# Side-chain replacements in a nanobody designed against a SET domain-containing protein

The target was a SET domain-containing protein from Candidatus Kaiserbacteria.

Target sequence: MSNGTEKVGPQKEGVGEEVEIKDSAIEGRGVFATRDFHIGETVFVWDTSHEVNENAVKTLPAEDARYLTRHNGKYFLMPEPMRYMNHSCEANTRPENGKDVATREIKAGEEITSDYRPQLLKGERLVCSCGTLSCQGFIIGIAD

Starting nanobody, numbered sequentially like the target: EVQLVESGGGLVQAGGSLRLSCVASGIPLSEGRMAWYRQPPGNERDWVATIFRSSTDYADSVKGRFTVSRDNAKNTLYLQMNSLEPEDTATYYCWDAGLQIWGQGTLVTVSS

Computed backbone of the complex, before any changes:
Amino acid sequence: MSNGTEKVGPQKEGVGEEVEIKDSAIEGRGVFATRDFHIGETVFVWDTSHEVNENAVKTLPAEDARYLTRHNGKYFLMPEPMRYMNHSCEANTRPENGKDVATREIKAGEEITSDYRPQLLKGERLVCSCGTLSCQGFIIGIAD
Amino acid sequence: EVQLVESGGGLVQAGGSLRLSCVASGIPLSEGRMAWYRQPPGNERDWVATIFRSSTDYADSVKGRFTVSRDNAKNTLYLQMNSLEPEDTATYYCWDAGLQIWGQGTLVTVSS
Repeated sequence: MSNGTEKVGPQKEGVGEEVEIKDSAIEGRGVFATRDFHIGETVFVWDTSHEVNENAVKTLPAEDARYLTRHNGKYFLMPEPMRYMNHSCEANTRPENGKDVATREIKAGEEITSDYRPQLLKGERLVCSCGTLSCQGFIIGIAD
Repeated sequence: EVQLVESGGGLVQAGGSLRLSCVASGIPLSEGRMAWYRQPPGNERDWVATIFRSSTDYADSVKGRFTVSRDNAKNTLYLQMNSLEPEDTATYYCWDAGLQIWGQGTLVTVSS
């Protein structure tokens, strides 16, 4: 699922030339690099062009509603491939000024991940299967 | 306006059961992350349960007694509460993580 409720990233229709959507060892579908990204390189630019008005929200199909997010009182439909970004306790991206940037080298074929903990409310627990050394099998949210 | 409205609270004896409902209006209920929280009288709001995609998780104090589920056709998130204890007395709130909205809460009182 998404890496939080406030992100909207750039993408081309269904297929990014720099990323692809595949089955994930972490959970469900995931976003994977098709080329190397260097530390500090932009992986996604948040894309706010998918705003929907409140009346359109009322008639949104259920399969699309799961990707709806709210930011500054406005509704956005999170686009592909961003909507499939999974959590890792050792995430290889971080948010920076409306972008997701690489926190280390990401090799072609590697899953691109974010850290969900800042978007979870204090005390909320989410099961985690990222498989990294620091993972305890779950993550716990930071207070809001 | 998009809203979450909880219902199903009330007075119940220890050992009893209640089913709480959280109905979404103004938007179809999603398969996104939703949660139940509770606020005991005079205390802070505590996490109870989360449903996210096909996964559920529970606070240790309710595990095995409470079940979270959702019915997208009815736009409703549920919390089935069994084997209720006086310590479960609280106002229960539903939370939609994507939209970052709370419901108004429903009071559950468990008497001994």

The structures and the effects of every sequence change were computed by prediction, and none was measured.

1. The first variant, E31W in CDR1, was expected to be a stronger binder than the starting design. The binder's Glu31 had rested against the target's Arg66 without forming a salt bridge. Tryptophan kept that contact and extended it to Ala62, although the binder's Pro28 drew away from target Leu60. The broad indole ring may have covered this helical surface better than glutamate did. The variant became the incumbent, the best design so far.

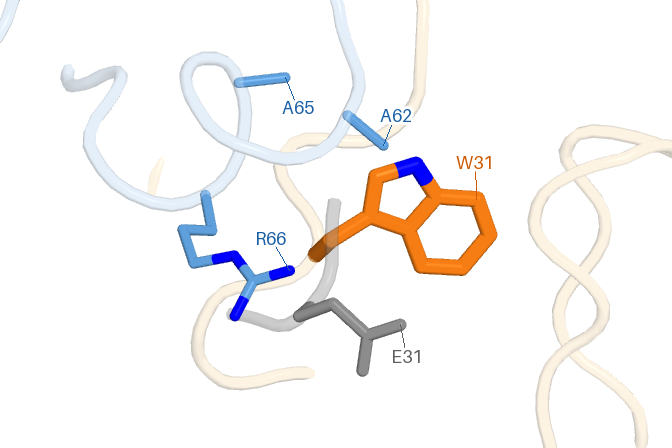
E31W beside target Ala62, Ala65 and Arg66, with the old side chain in gray, the new one in orange and the target's residues in blue. Throughout, dashed lines are the polar contacts of just the one model drawn; the text follows the consensus of the predictions, so the two can differ.

2. With G26L in CDR1 and G98I in CDR3, predicted affinity was much lower than the incumbent's. Leu26 lay against the target's Lys58, which glycine had only grazed. Ile98 met target Leu68 and Thr69 and retained the main-chain hydrogen bond with Arg70, but Gly98's backbone bond to Thr69 was gone. Glycine allows backbone conformations that larger residues resist, so either replacement could have strained its loop. Both were discarded.

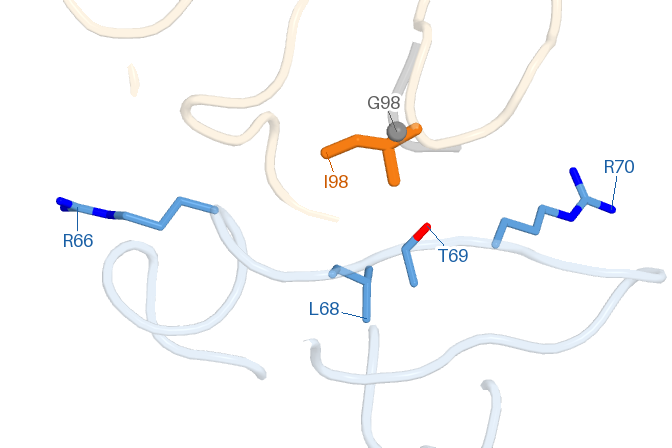
G98I with target Arg66, Leu68, Thr69 and Arg70.

3. The CDR1 replacement I27F was predicted to weaken binding. Isoleucine had fitted against Val57 and Lys58 on a target helix, whereas phenylalanine made only marginal contact with Val57. The binder's Val2, Pro28 and Ser30 gained contacts, but in CDR2, Phe52 lost target Tyr116 and Arg53 lost its hydrogen bond to target Asn86. The rigid ring probably suited this site less well than a compact, branched side chain, and Ile27 was retained.

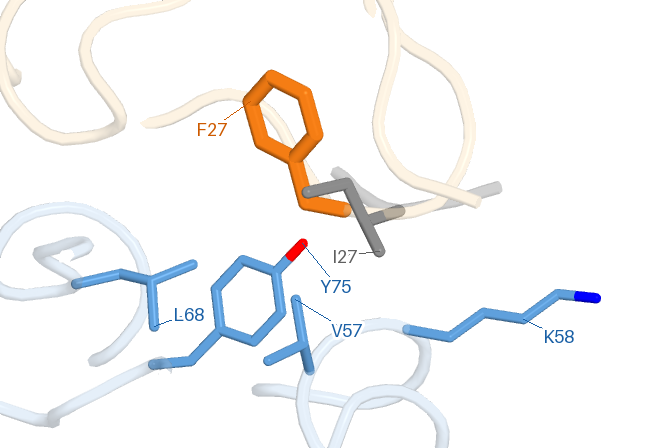
I27F with target Val57, Lys58, Leu68 and Tyr75.

4. Combining S30T in CDR1 with L99G in CDR3 was computed to be strongly unfavorable. Thr30 touched the target's Ala62 in place of serine's main-chain hydrogen bond with Arg66. Leu99 had nestled against target Leu68 and Tyr75, while glycine only skimmed Arg70 and Tyr75. The CDR2 contacts with target Tyr116 and Asn86 again disappeared, despite gains elsewhere. Removing leucine's hydrophobic bulk was a plausible cause, though neither replacement was tested alone. The incumbent stood.

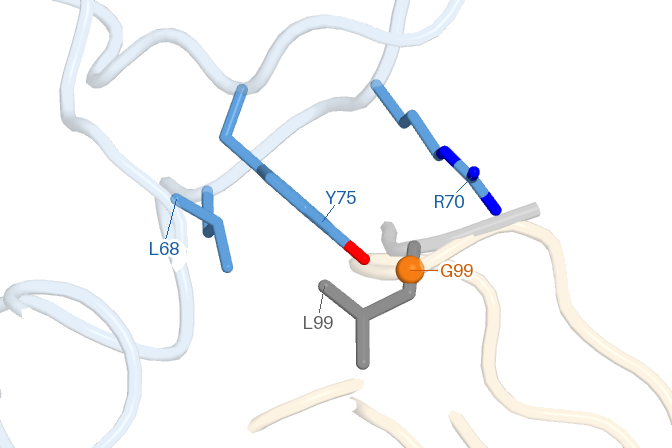
L99G with target Leu68, Arg70 and Tyr75.

5. Predicted affinity was higher after D57S in CDR2. Aspartate had formed a salt bridge with the target's Arg125 and lain against that residue and Val127. Serine instead hydrogen-bonded to the Arg125 backbone, while the binder's Tyr58 lost its own bond to that residue and Thr50 settled against target Glu124. A small hydroxyl-bearing side chain may have matched this strand better than a carboxylate, which is costly to strip of water. The new incumbent carried Trp31 and Ser57.

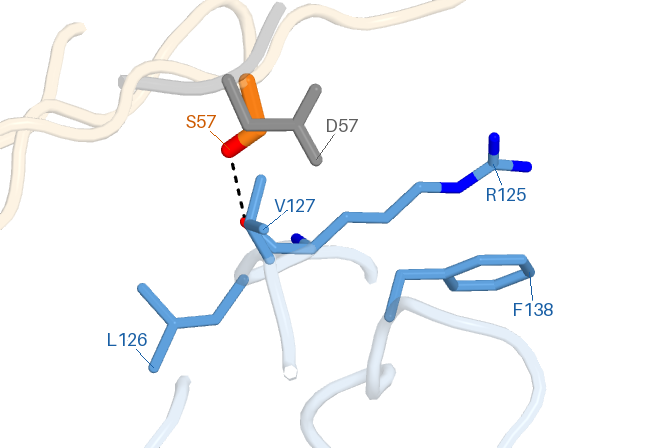
D57S with target Arg125, Leu126, Val127 and Phe138.

6. L29W, in CDR1, left predicted affinity essentially unchanged. Leucine had just reached the target's Ala65, and the much larger tryptophan did no more than brush Ala62 and Ala65. A backbone hydrogen bond appeared between the binder's Leu99 and target Arg70, without evident benefit. Position 29 seemed too peripheral for extra bulk to matter, and leucine stayed.

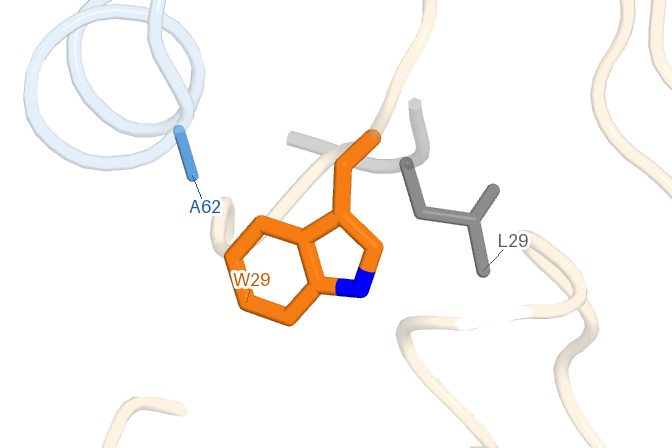
L29W with target Ala62.

7. A variant carrying P28L and W31D, both in CDR1, was expected to bind about as well as the incumbent. Leu28, like proline, remained at the fringe of the interface, near target Leu60, Ala62 and Ala65. Asp31 exchanged tryptophan's packing against target Ala62 and Arg66 for a salt bridge with Arg66, and the binder's Phe52 lost target Tyr116. Charge pairing may have substituted for the ring, although the accompanying replacement left this uncertain. Neither was kept.

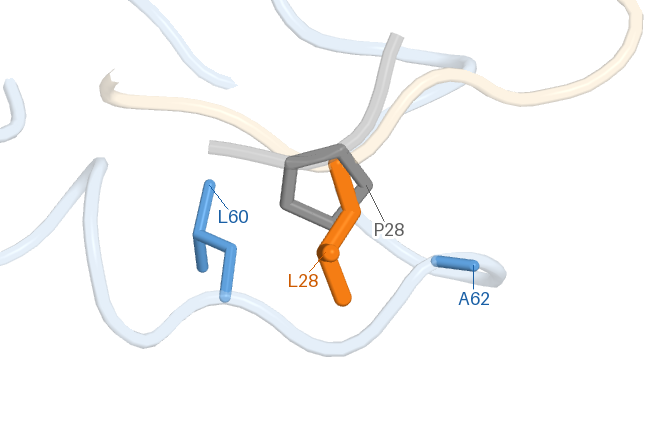
P28L with target Leu60 and Ala62.

8. G32D in CDR1 was computed to be roughly neutral. Aspartate might have paired with the target's Arg66, but it stayed as loosely associated with that residue as glycine had been. The binder's Pro28 gained contact with target Ala65, while framework Tyr37 lost its hydrogen bond to target Glu124. Mere proximity to an opposite charge apparently offered little, and the incumbent was unchanged.

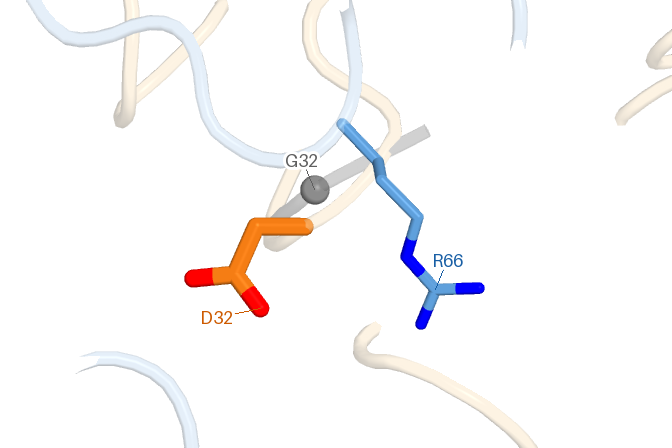
G32D with target Arg66.

9. Shortening the side chain at CDR1 position 29 through L29V was predicted to have little effect on binding. Valine gave up leucine's faint contact with the target's Ala65 and found no lasting partner. Together with the tryptophan variant, this suggested that the size of a hydrophobic residue mattered little here. The replacement was not adopted.

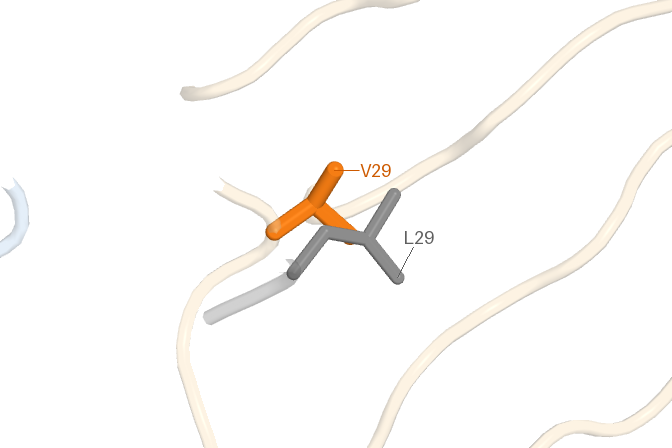
L29V, with no target residue close enough to be drawn.

10. The F52L variant, altered in CDR2, was expected to be a weaker binder. Phenylalanine had spanned the target's Tyr116, in a loop, and Leu126, in a strand. Leucine held on to Leu126 alone. Hydrophobicity by itself therefore seemed insufficient, and the reach and flat face of the aromatic ring were probably needed to engage both. Phe52 remained.

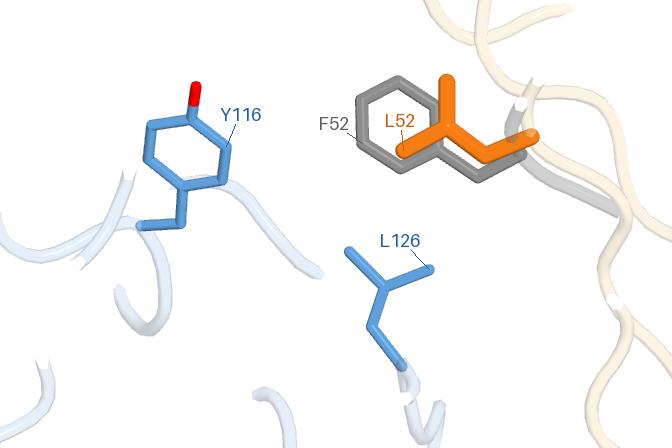
F52L with target Tyr116 and Leu126.

11. S57G in CDR2 was predicted to weaken binding sharply. Glycine lacked the hydroxyl that had bonded to the backbone of target Arg125, and it sat only loosely beside Arg125 and Leu126. Framework Trp102 also lost target Leu121, and new contacts from the binder's Ile27, Leu29 and Ser54 did not compensate. Serine's earlier advantage over aspartate thus appeared to involve its hydrogen bond, and not simply its smaller size. Ser57 was preserved.

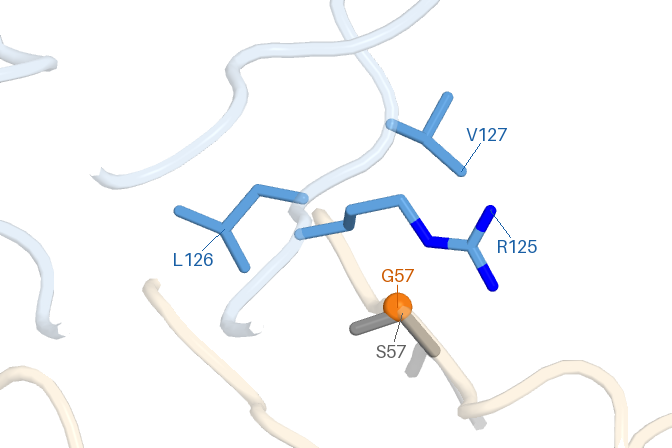
S57G with target Arg125, Leu126 and Val127.

12. Predicted affinity was far lower with R33K in CDR1. Arginine had hydrogen-bonded to the backbone of the target's Gln119, lain along Leu120 and Glu124, and formed a salt bridge with Glu124. Lysine kept the salt bridge and the Leu120 contact and reached Leu126, but it lost the Gln119 bond and the packing on Glu124. Positive charge was evidently not enough, and the flexible amine may have fitted less well than a planar group. The variant was set aside.

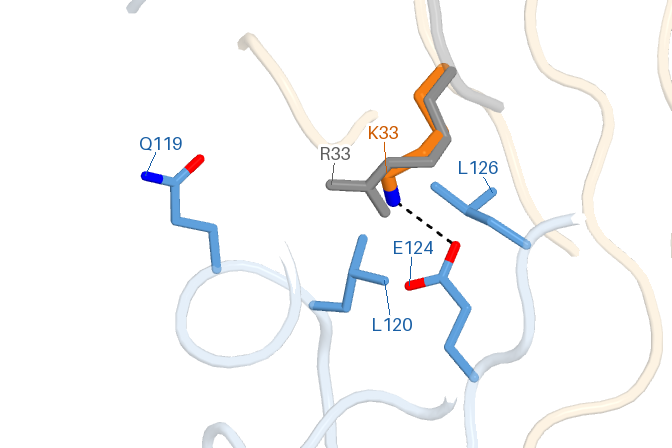
R33K with target Gln119, Leu120, Glu124 and Leu126.

13. Together, P28L and R33H in CDR1 were computed to be neither favorable nor unfavorable. Leu28 again made only glancing contacts. His33 hydrogen-bonded to the target's Glu124 and lay against Leu126, giving up arginine's salt bridge and its contacts with Gln119 and Leu120. In the framework, Tyr37 lost its bond to Glu124, and Lys63 was no longer near the like-charged target Arg125. The Gln119 bond thus seemed dispensable, so its loss could not fully explain the lysine result. The incumbent was retained.

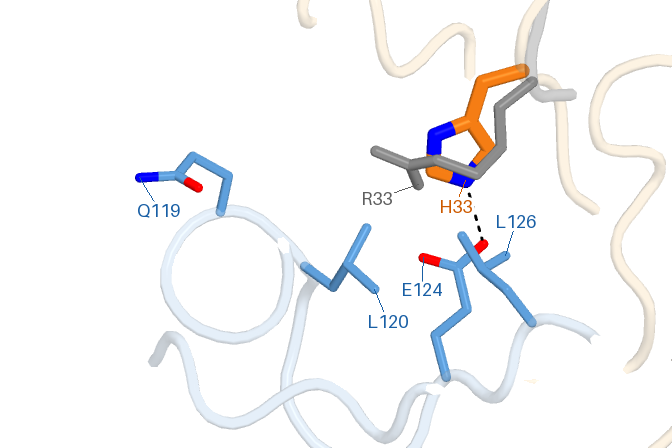
R33H with target Gln119, Leu120, Glu124 and Leu126.

14. Pairing W31N with R33H in CDR1 was predicted to strengthen binding. Asn31 had no persistent contact with the target, abandoning tryptophan's hold on Ala62 and Arg66. His33 again bonded to target Glu124 and met Leu126, with the same changes at framework Tyr37 and Lys63. The contacts did not explain the gain, and neither replacement could be credited alone, but a large ring at position 31 was clearly not required. This variant, with Asn31, His33 and Ser57, became the incumbent.

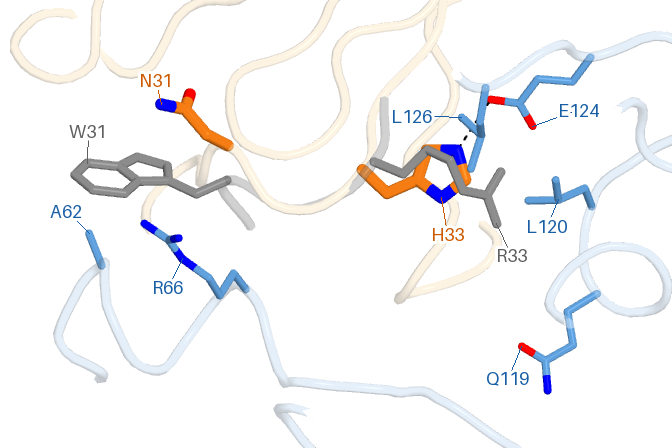
W31N and R33H with target Ala62, Arg66, Gln119, Leu120, Glu124 and Leu126.

15. Adding P28L and M34G in CDR1 was computed to be unfavorable. In this incumbent Pro28 sat against the target's Ala62 and Ala65, whereas leucine scarcely reached Ala65. Neither Met34 nor Gly34 made steady contact with the target. Because P28L had appeared in neutral variants before, proline may have mattered more once it was engaged, or glycine may have deprived the loop of internal support. Both replacements were rejected.

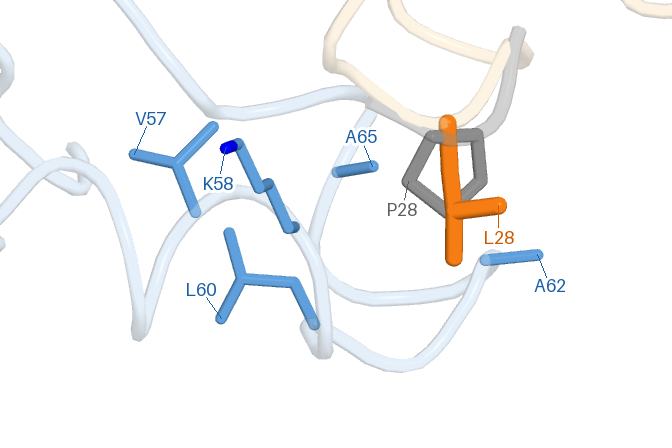
P28L with target Val57, Lys58, Leu60, Ala62 and Ala65.

The best design overall was variant 14, which differed from the start by E31N, R33H and D57S. It was expected to be a much stronger binder than the starting nanobody, and its interface was modelled with confidence.

Final sequence: EVQLVESGGGLVQAGGSLRLSCVASGIPLSNGHMAWYRQPPGNERDWVATIFRSSTSYADSVKGRFTVSRDNAKNTLYLQMNSLEPEDTATYYCWDAGLQIWGQGTLVTVSS

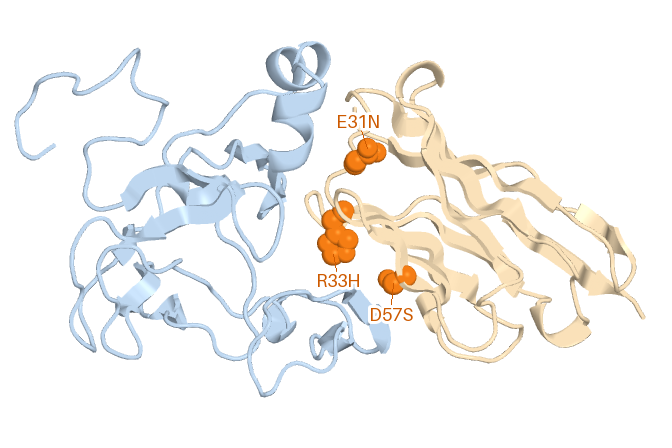
The final complex, with the target in pale blue, the binder in pale orange and the side chains that differ from the start as orange spheres.

Along the target strand from Gly123 to Val127, the predictions favored well-placed hydrogen bonds over additional salt bridges. They favored serine at binder position 57, bonded to the Arg125 backbone, and histidine or arginine at position 33, engaging Glu124, with histidine ahead only when paired with Asn31. An aromatic ring at position 52 best joined target Tyr116 and Leu126. The binder's Trp47, Thr50 and Asp60 also met this strand, Arg53 bonded to target Asn86 and Tyr116, and Tyr37, Trp95 and Trp102 surrounded target Leu121, although none of these binder residues was varied.

On the target's helical surface and the adjoining strands, the predictions favored branched aliphatic side chains: Ile27 against Val57, Ala65 and Leu68, and probably Leu99 against Leu68 and Tyr75. Positions 29, 31 and 32 were comparatively tolerant. The replacements to avoid on this evidence were lysine at 33, glycine at 57, phenylalanine at 27 and leucine at 52. Adding bulk at Gly26 and Gly98, or removing the side chains of Met34 and Leu99, also appeared risky, though these changes were assessed only in pairs of replacements.